The starting design is a 67-residue minibinder that rests its first and third helices against a mostly helical patch of a nucleotidyltransferase-like protein from Marinimicrobium. All structures and binding changes here come from computer prediction, with nothing measured in the lab.

Target, possibly one domain of the protein: MTNNDLDRLSAHLANRFPELEICALIGSRARGDAHPDSDWDFAIQWVKAPNDTWSTLTQTETLRLDLANWLSVPAEAIDLVELPTAGLAMRAAVAEEGLPLITRLPWFHFLSRTWRDLEEHYWNDVYAA

Starting binder: SELLEEFLSAMRELLAIYGVSEAEQDETIRRLRAEYEHLSDAEIRREGDREFRAAIRRLRARFAAQQ

Modelled complex:
């Protein structure tokens, strides 16, 4: 995907999903080693809503179908990782390799939180009996 | 209850984005309302979460089969 394609996708998402705080392209498509049949992996985070259960699940499905349509791929080719529930290893990969498309929550804030949690995890593993 | 209406509203939207007809949407919402209207908020949250995730799985499978 070219930088121009990324800019167009970012503008599309910003227009369609005002509650999307973070969206980053991740995985092989972000690394530049994707096969044509590779999945499209995105890491996402929604603005915290007053009720963020079922409405959030529907928003995620809406985003999946929208991305599939924009990319002209089957919906099954879109893989969304929700950062608030992602494991620490996944968050670390997003921080290191992710190409940000939407950063309504500043990317530095995400990076800082991820680094802090990695540091705490490392200390817990080293000193936990 | 307000929690039940939130569940039903989100479910209707989910069905709509997957292209389910309005008639089927109405029937689904009527069935779920009848099943859930006597439940406590705790039960609605627990059973609603289970049902919502199951609905997503069924809708994804149905949508994929149409392609």
């Amino acid at each position: 995907m070219t930088n121009n394609d990324l800019d167009r996708l970012s503008a599309h998402l910003a227009n369609r999903f005002p509650e999307l705080e973070i969206c980053a392209l991740i995985g092989s498509r972000a690394r530049g080693d994707a096969h044509p049949d590779s999945d499209w992996d995105f890491a996402i985070q929604w603005v915290k809503a007053p009720n963020d259960t079922w409405s959030t699940l529907t928003q995620t499905e809406t985003l999946r179908l929208d991305l599939a349509n924009w990319l002209s791929v089957p919906a099954e080719a879109i893989d969304l990782v929700e950062l608030p529930t992602a494991g620490l290893a996944m968050r670390a990969a997003v921080a290191e390799e992710g190409l940000p498309l939407i950063t309504r929550l500043p990317w530095f804030h995400f990076l800082s939180r991820t680094w802090r949690d990695l540091e705490e995890h490392y200390w817990n593993d080293v000193y936990a009996a | 209850s307000e929690l039940l209406e939130e569940f039903l509203s989100a479910m209707r939207e989910l069905l709509a984005i997957y292209g389910v007809s309005e008639a089927e949407q109405d029937e689904t919402i009527r069935r779920l309302r009848a099943e859930y209207e006597h439940l406590s908020d705790a039960e609605i949250r627990r059973e609603g979460d289970r049902e919502f995730r199951a609905a997503i799985r069924r809708l994804r499978a149905r949508f994929a089969a149409q392609q």

At one end of the patch, the binder's Leu3, Phe7, Ala10 and Phe52 surround target Trp54, to which binder Asp49 hydrogen bonds. In the middle, target Glu61 forms a hydrogen bond with binder Tyr18 and a salt bridge with binder Arg60. At the far end, the binder's Ile17, Tyr18 and Phe63 cover target Leu65. Each variant is built on the baseline, the best design so far, and compared with it.

## Variant 1: along helix 3

With Arg53Ala, Ile56Met and Arg60Tyr, the modelled interface deteriorates sharply. In the baseline, Arg53 lies against target Leu57, while Ile56 and Arg60 meet target Glu61. Losing the Arg60 salt bridge could be costly, but the variant has no reliable placement and the three effects cannot be separated.

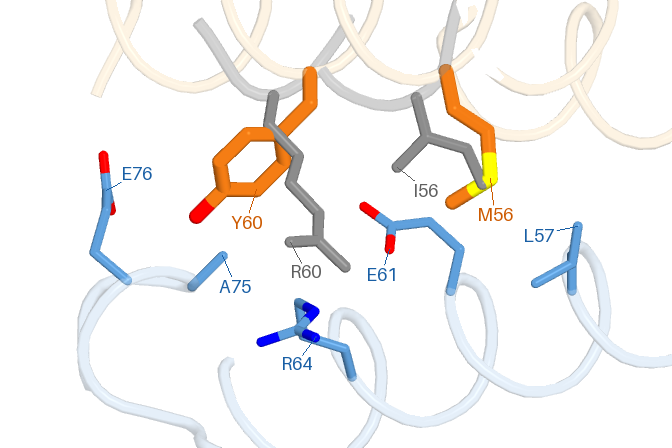
Arg60Tyr and Ile56Met near target Leu57, Glu61 and Arg64, with old side chains in gray, new ones in orange and target residues in blue. In every panel, a dashed line is a polar contact in that particular model; some don't hold up in repeat predictions, and the text doesn't count them.

## Variant 2: position 14

Leu14Ile is predicted to bind much more weakly. This helix 1 residue keeps its contact with target Glu61 and adds target Thr58, but binder Ala10 loses its backbone hydrogen bond to Thr58, and binder Ile17 leaves Glu61. Isoleucine branches closer to the backbone than leucine, which may disturb how the helix sits.

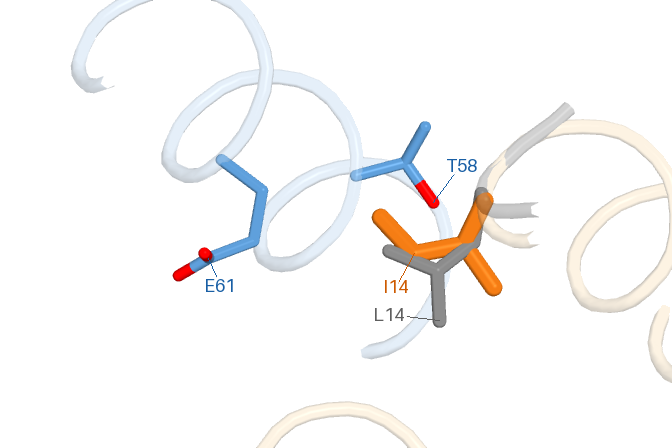
Leu14Ile beside target Thr58 and Glu61.

## Variant 3: position 45

Arg45Met scores below the baseline. On helix 3, arginine only grazes target Trp54, whereas methionine packs against both it and target Thr53. Meanwhile, binder Asp49 loses its hydrogen bond to Trp54. Extra packing alone does not guarantee a better design.

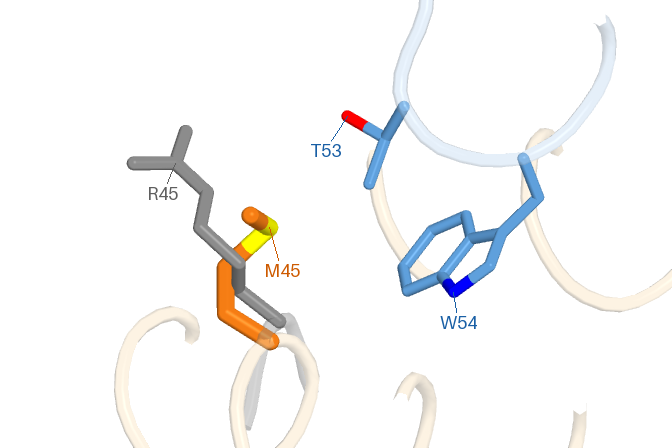
Arg45Met with target Thr53 and Trp54.

## Variant 4: serine at 45

Arg45Ser is predicted to impair binding. Serine, like arginine, hardly reaches target Trp54, and the Asp49 hydrogen bond disappears again. Since two very different replacements share this effect, Arg45 may help position the binder's Asp49, one helical turn away.

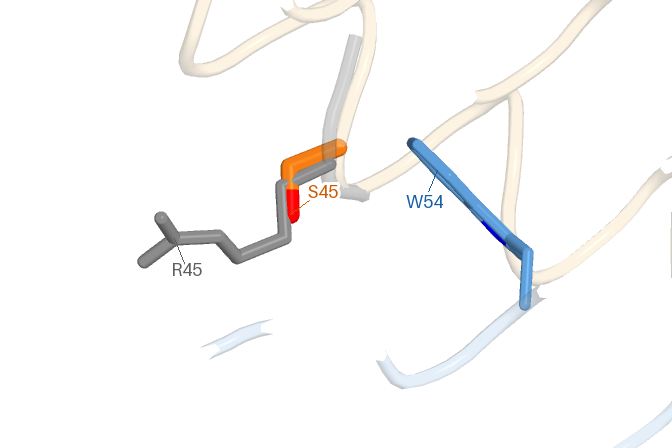
Arg45Ser near target Trp54.

## Variant 5: position 17

With Ile17Val, the modelled interface improves. Isoleucine touches the target's Glu61, Thr62 and Leu65, while valine, one carbon smaller, touches only Thr62. The lost contacts do not explain the gain, though a smaller side chain may let helix 1 settle more comfortably. This variant becomes the baseline.

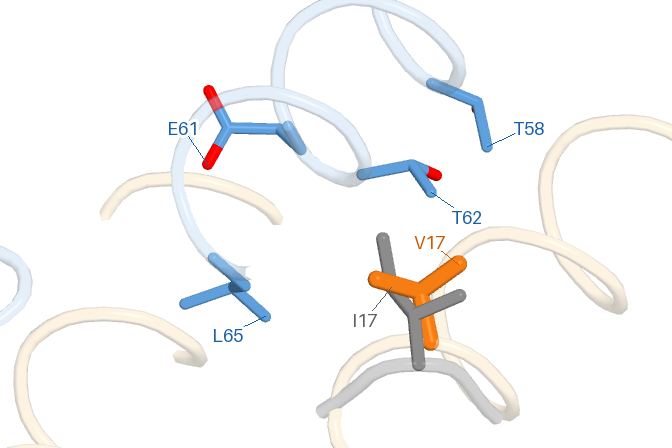
Ile17Val among target Thr58, Glu61, Thr62 and Leu65.

## Variant 6: positions 10, 13 and 52

Ala10Tyr, Glu13Met and Phe52Trp together score far below the baseline. The original residues cover the target's Trp54, Leu57 and Thr58, and the variant cannot be placed with confidence. Two enlarged side chains beside Trp54 could crowd it, although no single change can be blamed.

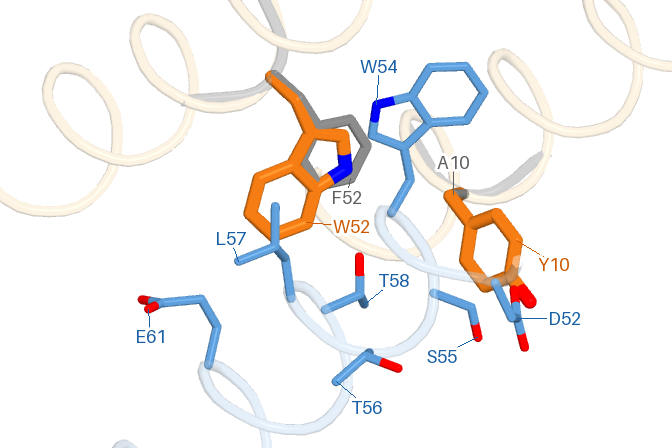
Phe52Trp and Ala10Tyr, laid onto the baseline's pose, near target Trp54, Leu57 and Thr58.

## Variant 7: all three helices

The combination of Ala10Val, Tyr36Phe and Phe63Gln is predicted to bind more weakly. Val10 still meets target Trp54 but lacks alanine's backbone hydrogen bond to target Thr58. Polar Gln63 only brushes target Leu65, which phenylalanine covered. Either loss could contribute. Position 36, on helix 2, has no consistent target contact with either side chain.

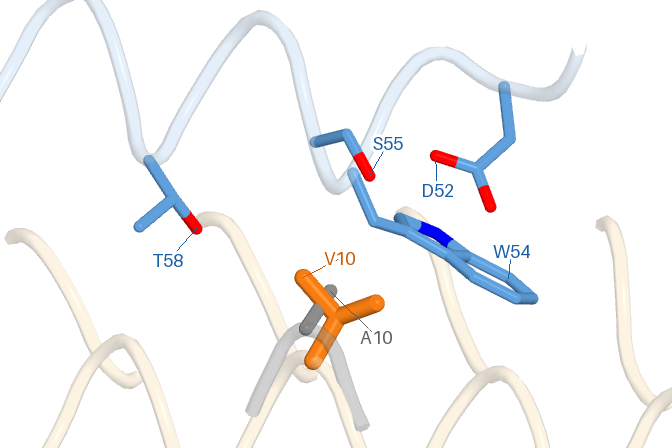
Ala10Val near target Trp54, Ser55 and Thr58.

## Variant 8: positions 17, 49 and 64

Val17Trp, Asp49Tyr and Ala64Lys are predicted to impair binding severely. In this baseline, Val17 sits on target Thr62, while Asp49 and Ala64 only skim the target's Trp54 and Glu76, respectively. All three replacements add bulk, possibly too much, but there is no trustworthy pose to inspect.

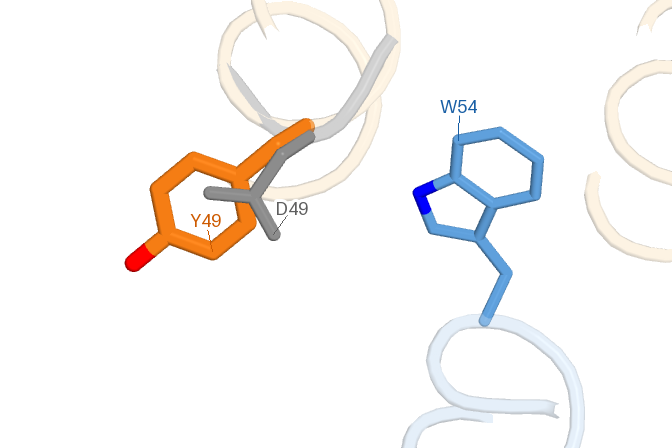
Asp49Tyr beside target Trp54, laid onto the baseline's pose.

## Variant 9: positions 7, 52 and 64

The modelled interface deteriorates greatly with Phe7Trp, Phe52Asp and Ala64Glu. Both phenylalanines originally pack against target Trp54. Asp52 would put a charge into that nonpolar cluster, and Glu64 could repel target Glu76. These remain chemical guesses, since the variant's placement is uncertain.

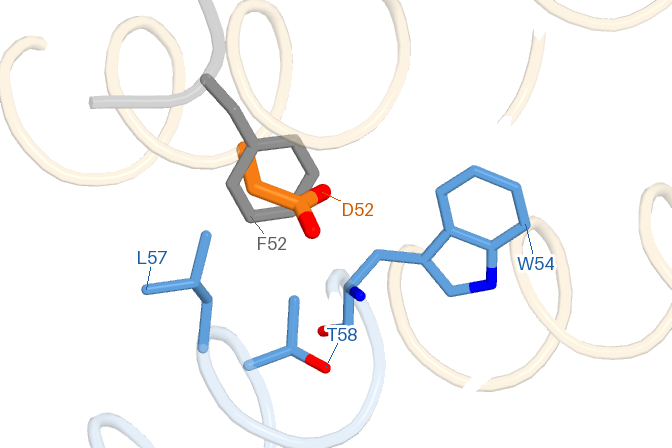
Phe52Asp with target Trp54, Leu57 and Thr58.

## Variant 10: positions 6, 10 and 36

With Glu6Lys, Ala10Ser and Tyr36Phe, the design is predicted to bind more tightly. Glu6 scarcely touches the target, whereas Lys6 forms a salt bridge with target Asp52 and a hydrogen bond to the backbone of target Asn51. Ser10 keeps the Trp54 contact without the backbone bond to Thr58, and Phe36 makes no steady contact.

A positive charge beside an acidic loop is an appealing explanation, but it is not tested alone. All three changes join Val17 in the new baseline.

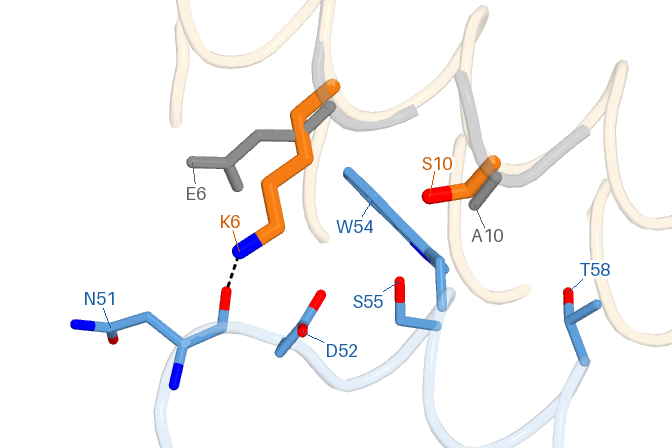
Ala10Ser and Glu6Lys near target Asn51, Asp52, Trp54 and Thr58.

## Variant 11: position 18

Tyr18Trp scores below the baseline. The tyrosine on helix 1 now hydrogen bonds to the target's Glu61 and Arg64 and packs against Glu61 and Leu65. Tryptophan keeps only Leu65, and binder Phe63 loses its own contact there. Tyrosine probably suits this mixed surface because it pairs a nonpolar ring with a hydroxyl.

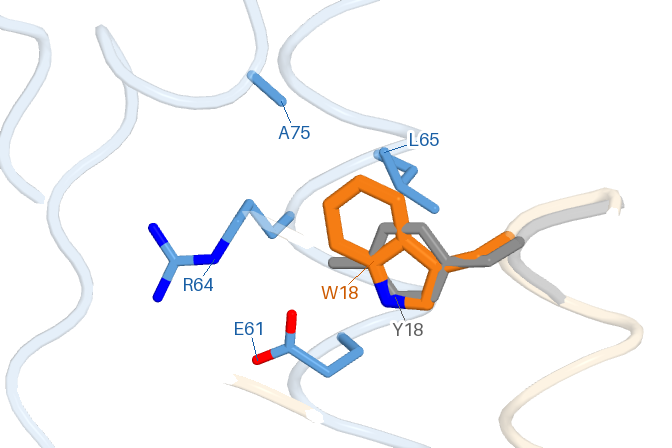
Tyr18Trp among target Glu61, Arg64 and Leu65.

## Variant 12: tryptophan at 17

Val17Trp on its own is predicted to bind far more weakly. Both residues contact target Thr62, so the contacts offer little explanation. Valine's earlier advantage over isoleucine suggests that room here is limited.

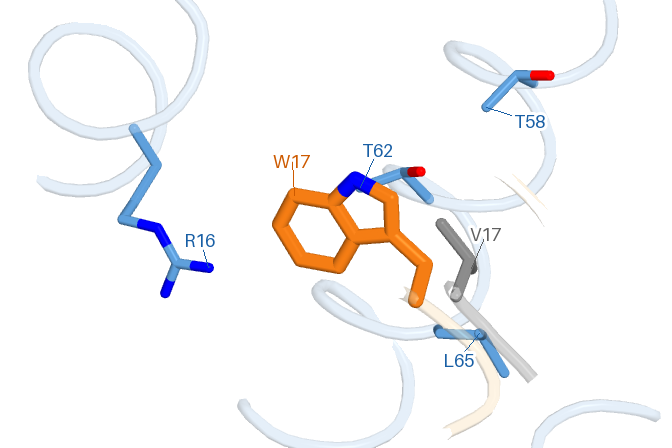
Val17Trp near target Thr58, Thr62 and Leu65.

## Variant 13: along helix 1

Lys6Glu, Ser10Ala and Val17Glu cause the modelled interface to deteriorate steeply. The bonds to target Asn51 and Asp52 vanish, and Ala10 regains its backbone bond to target Thr58 as binder Glu13 loses contact there. Glu17 still touches target Thr62.

The first two changes restore residues present in variant 5, making Glu17 a reasonable suspect. Its charge may be unwelcome near target Glu61, though its effect is not isolated.

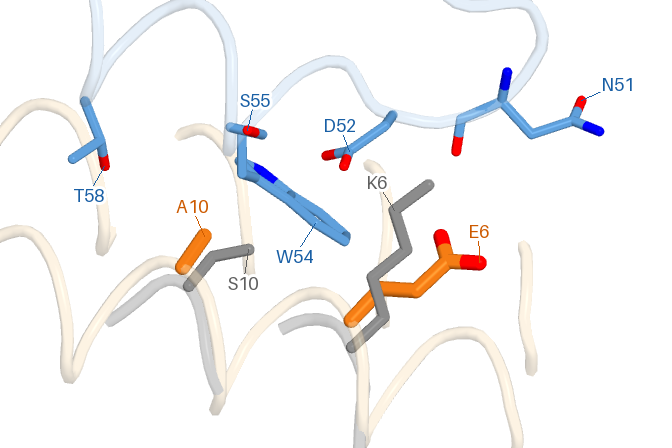
Ser10Ala and Lys6Glu near target Asn51, Asp52, Trp54 and Thr58.

## Variant 14: positions 6, 13 and 66

Lys6Pro, Glu13Gln and Gln66Arg score about level with the baseline, which is kept. Proline gives up lysine's bonds to the target loop, Gln13 loosens contact with target Thr58, and position 66 still has no stable partner. Binder Ser10 gains a backbone hydrogen bond to Thr58, which may compensate. The Lys6 salt bridge therefore looks dispensable, at least in this combination.

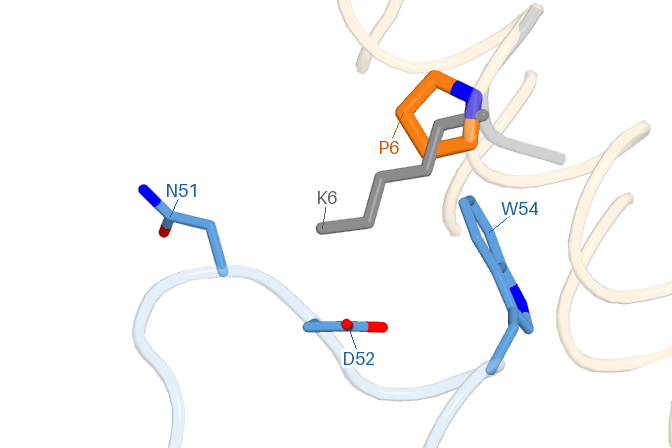
Lys6Pro beside target Asn51, Asp52 and Trp54.

## Variant 15: position 52

Phe52Trp alone is predicted to impair binding greatly. The larger ring on helix 3 still meets the target's Trp54 and Leu57, and binder Ser10 gains hydrogen bonds to the target's Ser55 and Thr58. However, binder Leu14 loses target Thr58, and binder Arg53 loses Leu57. The extra bulk seems to shift the surrounding packing, at a cost the new bonds do not repay.

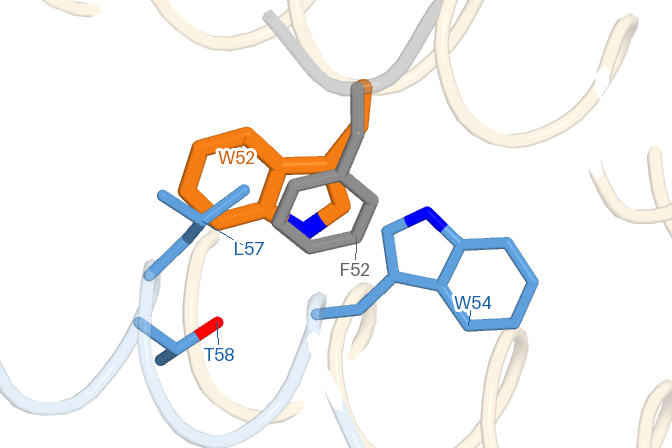
Phe52Trp against target Trp54, Leu57 and Thr58.

## Variant 16: tryptophan at 14

Leu14Trp scores far below the baseline. Leucine fits against the target's Thr58 and Glu61, while the tryptophan variant finds no dependable pose. Together with the isoleucine result, this suggests that position 14 is sensitive to both size and shape.

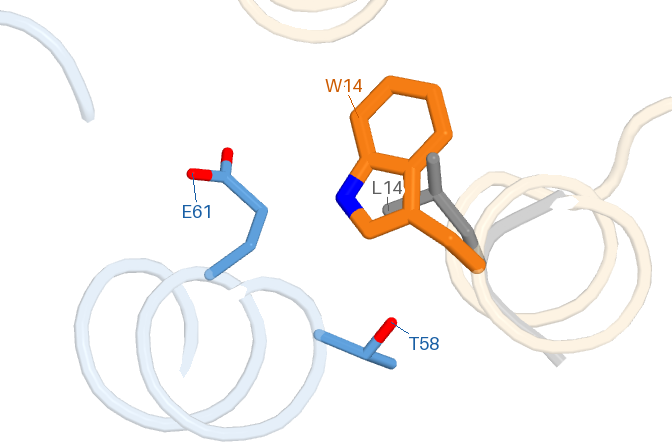
Leu14Trp with target Thr58 and Glu61.

## Variant 17: positions 7, 52 and 56

With Phe7Tyr, Phe52Ile and Ile56Arg, the binder is predicted to bind much more weakly. Tyr7 and Ile52 keep their predecessors' partners, and Arg56 adds target Leu57 to its Glu61 contact without forming a salt bridge. Binder Leu14 shifts from target Thr58 to Leu57, and binder Asp49 loses its hydrogen bond to target Trp54. The central packing appears rearranged, but the responsible change is unknown.

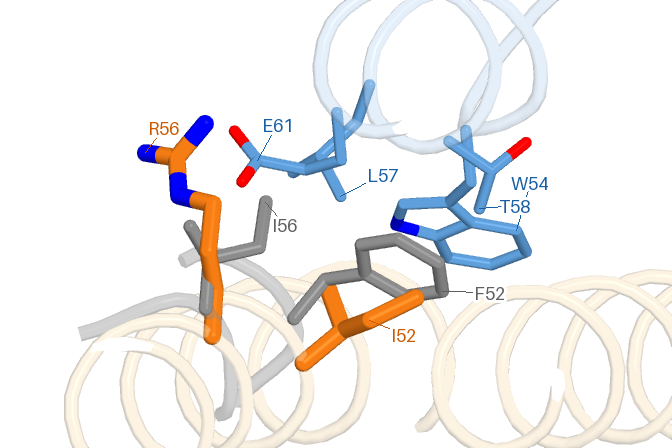
Phe52Ile and Ile56Arg near target Trp54, Leu57, Thr58 and Glu61.

## What the target asks of a binder

Variant 10 is the best design overall. It carries Glu6Lys, Ala10Ser, Ile17Val and Tyr36Phe, scores above the start and has a confidently predicted interface.

Final binder: SELLEKFLSSMRELLAVYGVSEAEQDETIRRLRAEFEHLSDAEIRREGDREFRAAIRRLRARFAAQQ

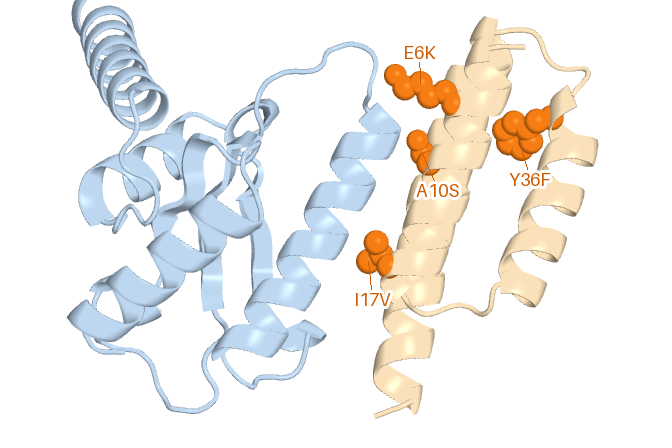
The final complex, with the target in pale blue, the binder in pale orange and side chains that differ from the start as orange spheres.

The predictions favor a close nonpolar fit around target Trp54, supplied by binder Leu3, Phe7 and Phe52, with a small residue at position 10. Along the target's Thr58 to Thr62 stretch, they favor leucine at binder position 14 and compact valine at 17. Around the target's Glu61, Arg64 and Leu65, they favor binder Tyr18, with both ring and hydroxyl. Binder Ile56, Arg60 and Phe63 complete that surface with packing and a salt bridge, although none is tested alone.

At the edge, the predictions favor keeping binder Arg45, perhaps as support for Asp49. Binder Lys6 complements target Asp52 but appears optional. The changes to avoid are tryptophan at binder positions 14, 17, 18 or 52, isoleucine at 14 and, less certainly, negative charge at 17 or 52. On this target, the modelled fit depends more on side-chain size and shape than on adding contacts.